# Mutating a minibinder against a TetR-like C-terminal domain

The target is a TetR-like C-terminal domain-containing protein from Bacillales.

Target sequence: MLSSKGAPTFRTSFLTFVIEELEADVVTTTGLNEGLSHEIVLRFFGAAIVEIVEAWITGGLTEPAEVVARQMGSLLDRNL

Starting binder: MRRRRRRSRDTEKLRFVLTLLEALKTFVKRFFPDGDGDEEAEKIIEKLEELIEAVRERMRRRERRR

A model of the two together, with the target as the first chain:
Amino acid sequence: MLSSKGAPTFRTSFLTFVIEELEADVVTTTGLNEGLSHEIVLRFFGAAIVEIVEAWITGGLTEPAEVVARQMGSLLDRNL
Amino acid sequence: MRRRRRRSRDTEKLRFVLTLLEALKTFVKRFFPDGDGDEEAEKIIEKLEELIEAVRERMRRRERRR
């Protein structure tokens, strides 16, 4: 899967793709992270979300999709 | 920003997650083109669509409760 198909290369390629696609104002640098680089914040939270999603897809997390979505949102609420 | 931006920012945070998930789905489709008929790629896309819908549903609930 994602984890067995050269996971480090896939993750690096995905984050690069996301950064190039999401340069616009989907920025999350207001509030707790105000004044930080958009790219740093995007890479930080993007990598975390990608890791959670990959774990869920591959069966490392067995929570239902609804729970995963809710908890990812909650993590962002507390850290963005 | 004032007190009101907090509610806007909550929706924007989930939109960030949604944007990542949609990009991931696009990435899988473009980098695994055999995947339309490939059972593994189809499963990955199906799970992504399931998670995307869960995020969209949570966004709808947050907007109703504002």
């Amino acid at each position: 899967m994602l984890s067995s198909k050269g996971a480090p290369t896939f993750r690096t390629s995905f984050l690069t793709f996301v950064i190039e696609e999401l340069e616009a104002d989907v920025v999350t640098t207001t509030g707790l992270n105000e004044g930080l680089s958009h790219e740093i914040v995007l890479r930080f939270f993007g990598a975390a979300i990608v890791e959670i999603v990959e774990a869920w897809i591959t069966g490392g997390l067995t929570e239902p999709a609804e729970v995963v979505a809710r908890q990812m949102g909650s993590l962002l609420d507390r850290n963005l | 920003m004032r007190r009101r931006r907090r509610r806007s920012r909550d929706t924007e945070k989930l939109r960030f997650v949604l944007t990542l998930l949609e990009a991931l789905k696009t990435f899988v489709k473009r980098f695994f083109p055999d995947g339309d008929g490939d059972e593994e790629a189809e499963k990955i896309i199906e799970k992504l669509e399931e998670l995307i819908e869960a995020v969209r549903e949570r966004m709808r609930r947050r907007e109703r409760r504002r």

All structures and binding effects described here come from a prediction model, not from laboratory measurements.

## Design 1: F16K/F27S/E40A

F16K/F27S/E40A is a predicted step back from the starting binder, our first template. In the binder's first helix, Phe16 lies against target Leu42, Phe45 and Leu76, and Phe27 against target Phe10, Ser13, Phe14 and Phe17. Glu40, in its second helix, has no steady contact. The variant cannot be placed reliably, perhaps because polar side chains cover these greasy patches poorly. The template stays.

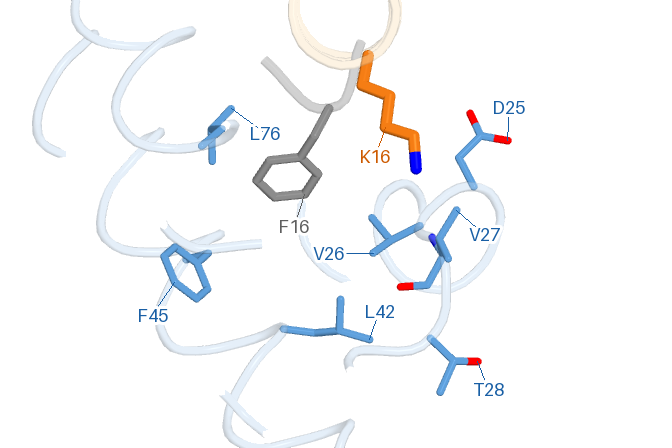
F16K near target Leu42, Phe45 and Leu76, with the old side chain gray, the new one orange and target residues blue. Here and below, any dashes link polar atoms that lie close in one sampled model; the description keeps to bonds found in a majority of the models.

## Design 2: A23E

The model suggests that A23E raises affinity. In the first helix, binder Ala23 touches only target Phe17, while glutamate also reaches Phe14. The longer side chain's extra packing may outweigh the like charge of nearby target Glu21. This becomes the template.

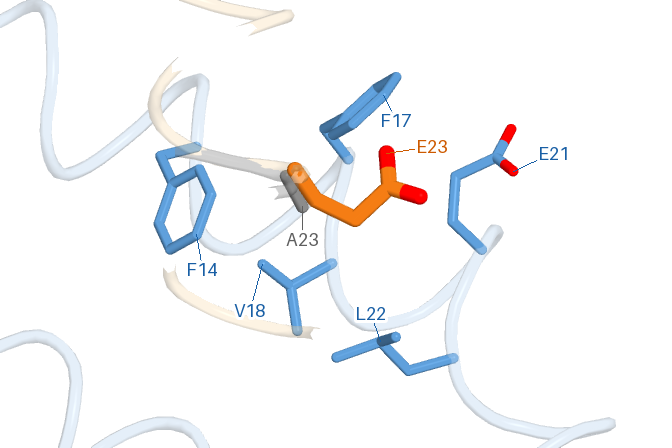
A23E beside target Phe14, Phe17 and Glu21.

## Design 3: F16W/V17R/L20F

Carrying F16W/V17R/L20F, the binder is expected to bind far more weakly than the template. The original residues face a hydrophobic stretch of the target that includes Val18, Leu22, Ile49 and Met72. Larger rings could crowd it and arginine could bury a charge, but no trustworthy pose emerges to show either. The mutations are dropped.

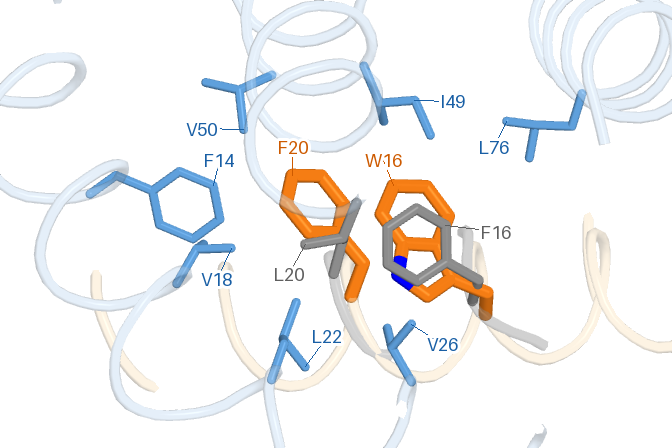
F16W and L20F, overlaid on the template's pose, near target Val18, Leu22 and Ile49.

## Design 4: L48F/E50H/A54S

In the L48F/E50H/A54S variant, the predicted hold on the target is much weaker. Along the template's second helix, Leu48 meets target Ile57, Glu50 meets target Trp56 and Ala65, and Ala54 meets target Ala65 and Glu66. The variant has no dependable placement, so the damage cannot be traced to one mutation. The template stands.

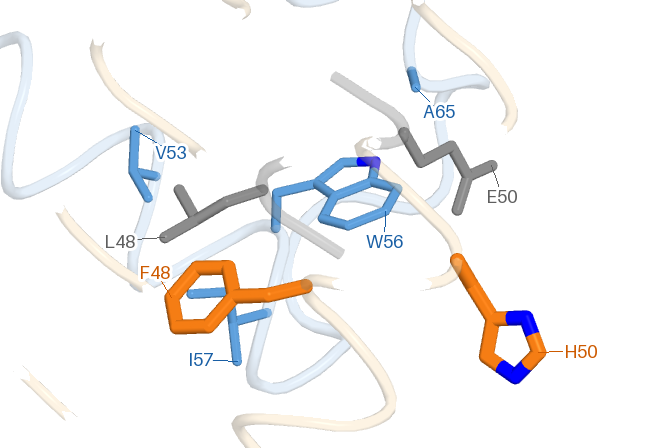
L48F and E50H near target Trp56, Ile57 and Ala65.

## Design 5: F27I

F27I is a computed improvement on the template. Isoleucine keeps the contacts with target Phe10, Ser13 and Phe14 but gives up Phe17, which binder Thr19 and Leu20 now touch. Some packing is lost elsewhere, including binder Leu51 against target Val53 and Met72. A branched hydrophobic residue apparently suits this aromatic patch without needing a ring. F27I is kept.

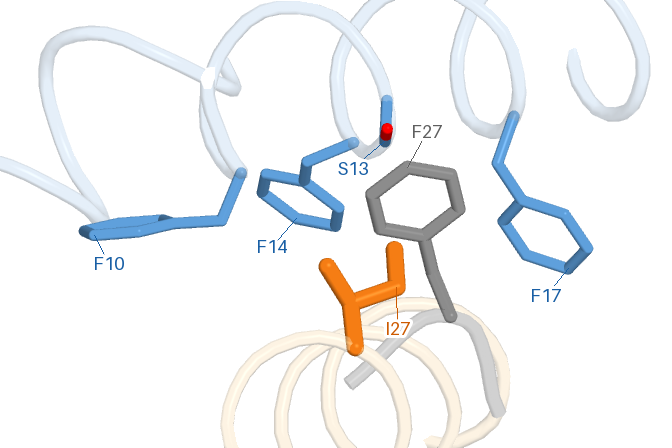
F27I among target Phe10, Ser13, Phe14 and Phe17.

## Design 6: V17L/I44T

According to the model, V17L/I44T leaves affinity higher than before. Binder Leu17 touches target Met72, as valine did. In the second helix, binder Thr44 settles against target Ile57, which isoleucine only grazed. Either mutation might improve the fit, and both enter the template.

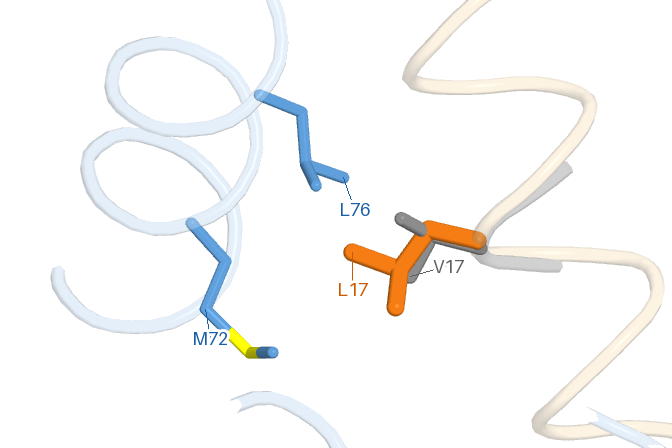
V17L beside target Met72 and Leu76.

## Design 7: F32N/A54L

With F32N/A54L, the binder is predicted to be far weaker. Its loop residue 32 loses contact with target Met1, while Leu54 extends from target Ala65 to Glu66. Binder Glu50 leaves target Trp56, and binder Arg62 loses its salt bridge to target Asp77. Leucine may be propping the second helix away, though the loop change could matter too. Neither is kept.

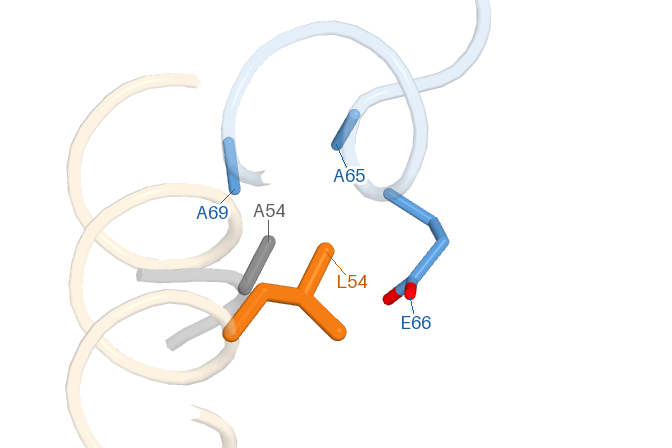
A54L facing target Ala65, Glu66 and Ala69.

## Design 8: L17K

The L17K variant's modelled grip is much weaker. Binder Leu17 rests on target Met72, and with lysine there the model finds no convincing complex. The likely cost is forcing a charge onto a nonpolar surface. Leucine stays.

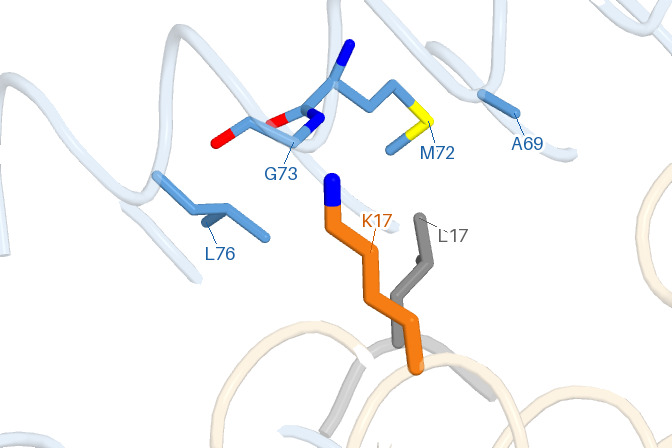
L17K, overlaid on the template's pose, near target Met72, Gly73 and Leu76.

## Design 9: E12K/L21Y/E50I

E12K/L21Y/E50I comes out as a predicted regression. Binder position 12 still only brushes target Asp25, and position 21 still meets target Val53. Binder Ile50 keeps target Trp56 but loses Ala65, and target Asp77 swaps its salt bridge from binder Arg62 to Lys13. These mixed shifts offer no clear explanation, and the template is unchanged.

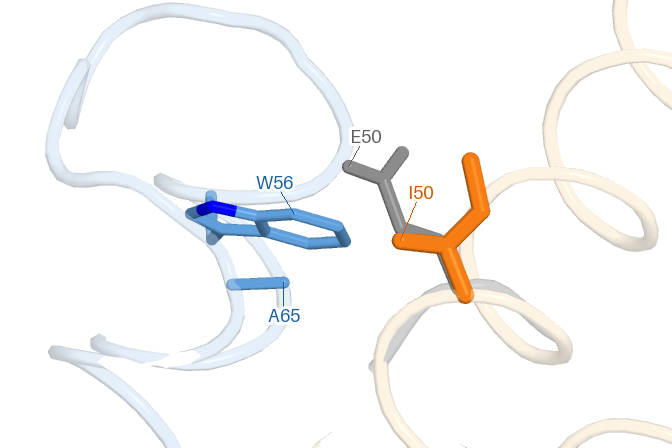
E50I next to target Trp56 and Ala65.

## Design 10: L20M/T44L/E50Y

The model puts affinity far lower with L20M/T44L/E50Y. Binder Met20 retains target Phe14, Val18 and Ile49, and binder Leu44 retains target Ile57. However, binder Tyr50 loses glutamate's contact with target Trp56, and binder Lys13 slips off target Asp77. Losing Trp56 may contribute, but the mutations are not separated here. All are discarded.

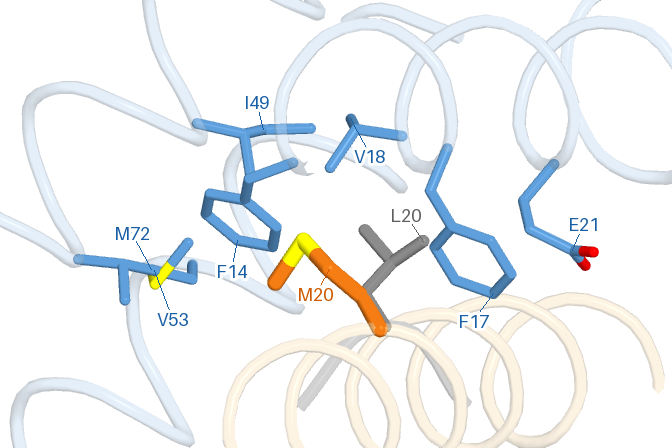
L20M among target Phe14, Val18 and Ile49.

## Design 11: L24T

Carrying L24T, the binder is expected to be much weaker. Leu24, in its first helix, touches target Phe10, Phe14 and Val53, whereas threonine reaches only the phenylalanines. Threonine's hydroxyl may be poorly satisfied in this oily site, and its branching is unfavorable in a helix. The template keeps leucine.

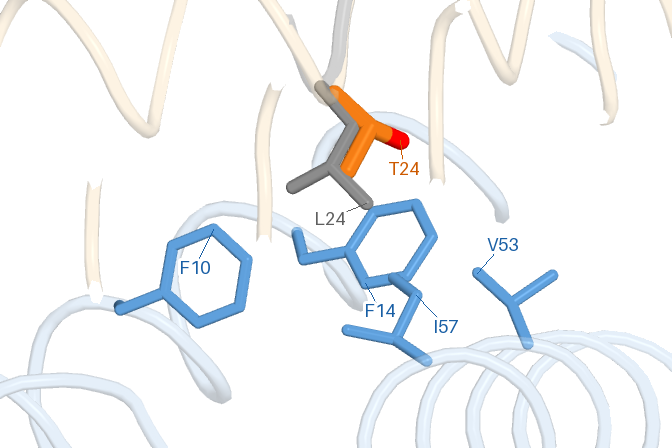
L24T near target Phe10, Phe14 and Val53.

## Design 12: F16L/K47W

In the F16L/K47W variant, the computed hold is far weaker. Binder Phe16 sits against target Leu22 and Val26, while leucine merely skims Glu21, Leu22 and Asp25. Binder Trp47 keeps lysine's contacts with target Trp56 and Ile57 and adds a backbone hydrogen bond to Trp56, but binder Glu50 loses that same residue. The bulky ring may disturb its neighbor. The pair is dropped.

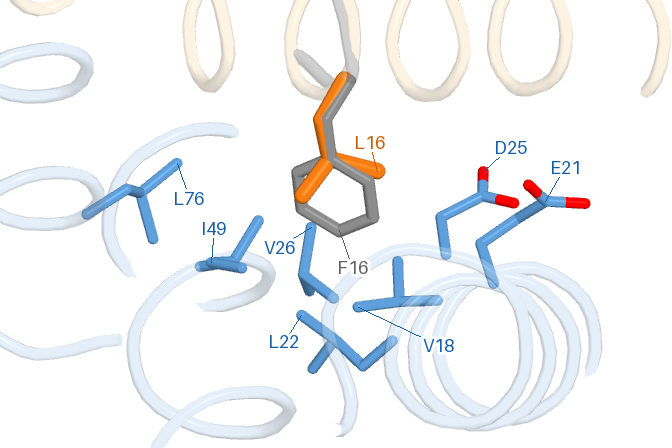
F16L near target Glu21, Leu22, Asp25 and Val26.

## Design 13: R9H/D10Y/F16L

R9H/D10Y/F16L registers as a predicted improvement. Positions 9 and 10, early in the binder's first helix, have no steady partners in the template. Now His9 hydrogen-bonds to target Asp77, while Tyr10 lies along target Gly73, Ser74 and Asp77 and hydrogen-bonds to the backbone of target Arg70. Binder Leu16 trades target Leu22 and Val26 for Asp25, which also gains a salt bridge from binder Lys13.

The newly engaged end of the helix plausibly drives the gain. All three mutations carry forward, showing that F16L can be tolerated in this company.

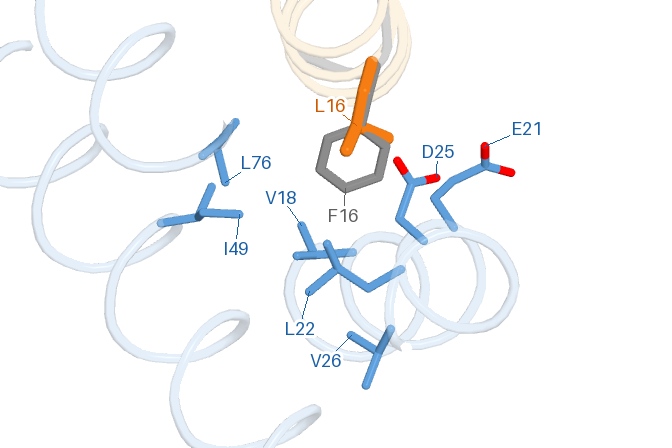
F16L with target Leu22, Asp25 and Val26.

## Design 14: T11I/L24A/R58E

The model suggests that T11I/L24A/R58E lifts affinity. In the second helix, binder Arg58 sits near the like charge of target Arg70, and glutamate turns that into a salt bridge. This is an appealing explanation, though it is not tested alone. Binder position 11 still has no steady contact, and binder Tyr10 loses its hydrogen bonds.

Binder Ala24 touches target Phe10 and Phe14, where leucine by now touches only Phe14. Alanine's acceptance hints that threonine's problem is polarity or shape more than small size. This becomes the template.

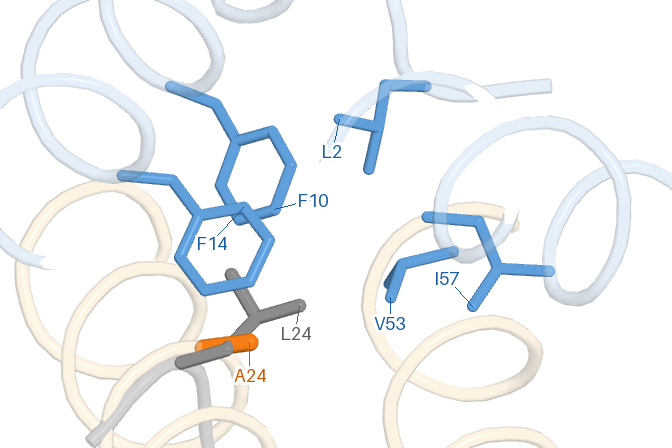
L24A near target Phe10, Phe14 and Val53.

## Design 15: V28A

With V28A, the binder is predicted to bind about as well as the template. Both valine and alanine touch target Phe10 from late in the first helix, so the extra methyl groups seem to add little. Valine stays.

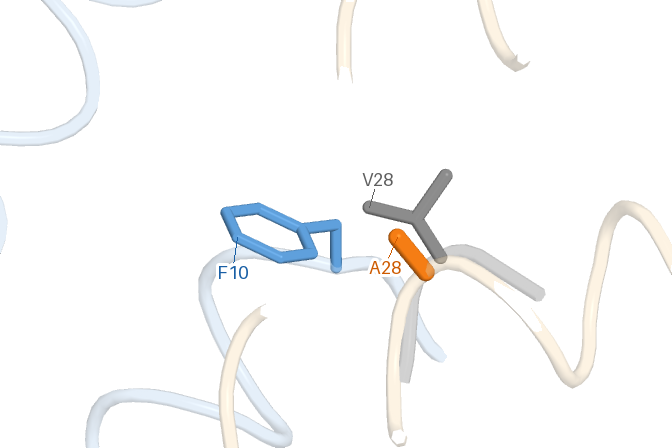
V28A beside target Phe10.

## Design 16: H9W/Y10N/A54V

The H9W/Y10N/A54V variant has a much weaker predicted hold. Binder Trp9 touches target Gly73 and Asp77 but lacks histidine's hydrogen bond, and binder Asn10 gives up tyrosine's packing, hardly reaching Asp77. Binder Val54 spreads from target Ala65 to Glu66 and Ala69, while binder Glu50 again leaves target Trp56. Either helix could be responsible, and the template stands.

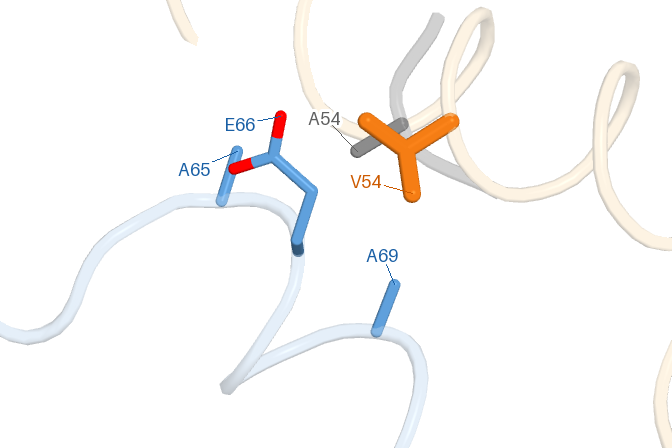
A54V facing target Ala65, Glu66 and Ala69.

## Design 17: F31T

F31T brings essentially no predicted change. At the end of the first helix, binder Phe31 covers target Thr9, Phe10 and Ser13, while threonine touches target Gly6 instead. The ring's contacts appear dispensable, but the mutation is not adopted.

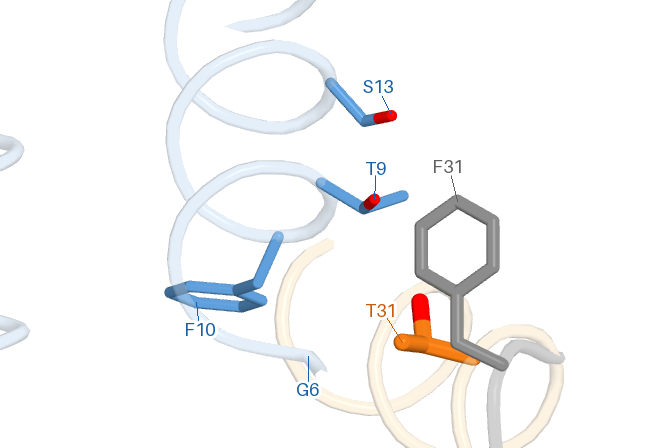
F31T near target Gly6, Thr9, Phe10 and Ser13.

## The final template

Design 14 is the best overall and is predicted to be far better than the start. It carries R9H/D10Y/T11I/F16L/V17L/A23E/L24A/F27I/I44T/R58E.

Final binder: MRRRRRRSHYIEKLRLLLTLLEEAKTIVKRFFPDGDGDEEAEKTIEKLEELIEAVREEMRRRERRR

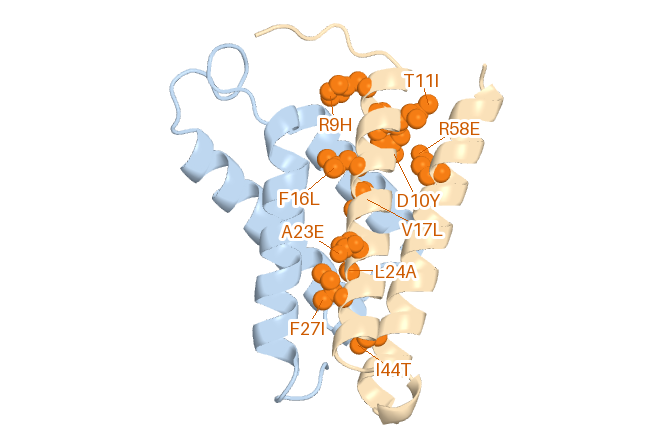
The final complex, with the target pale blue, the binder pale orange and side chains that differ from the start as orange spheres.

## What this target wants from a binder

The predictions favor a first helix with a mostly aliphatic face: Leu17 on target Met72, Leu21 on target Val53, and Leu20, Ala24 and Ile27 against the target's cluster of Phe10, Phe14 and Phe17. Ile27 and the adjacent Glu23 each improve the modelled binder as single mutations, while positions 28 and 31 tolerate smaller residues.

On the second helix, they favor Thr44, Lys47, Leu48, Glu50 and Leu51 across target Trp56, Ile57 and Ala65, with a small Ala54 alongside. Complementary groups at the edges also appear helpful, although each arrives with other mutations: binder His9 and Tyr10 by target Asp77, and binder Glu58 opposite target Arg70.

The clearest things to avoid are lysine at binder position 17 and threonine at 24. With less certainty, the predictions also discourage replacing binder Glu50 or Ala54. Every combination that does so fares worse, and each modelled complex that parts position 50 from target Trp56 fares far worse.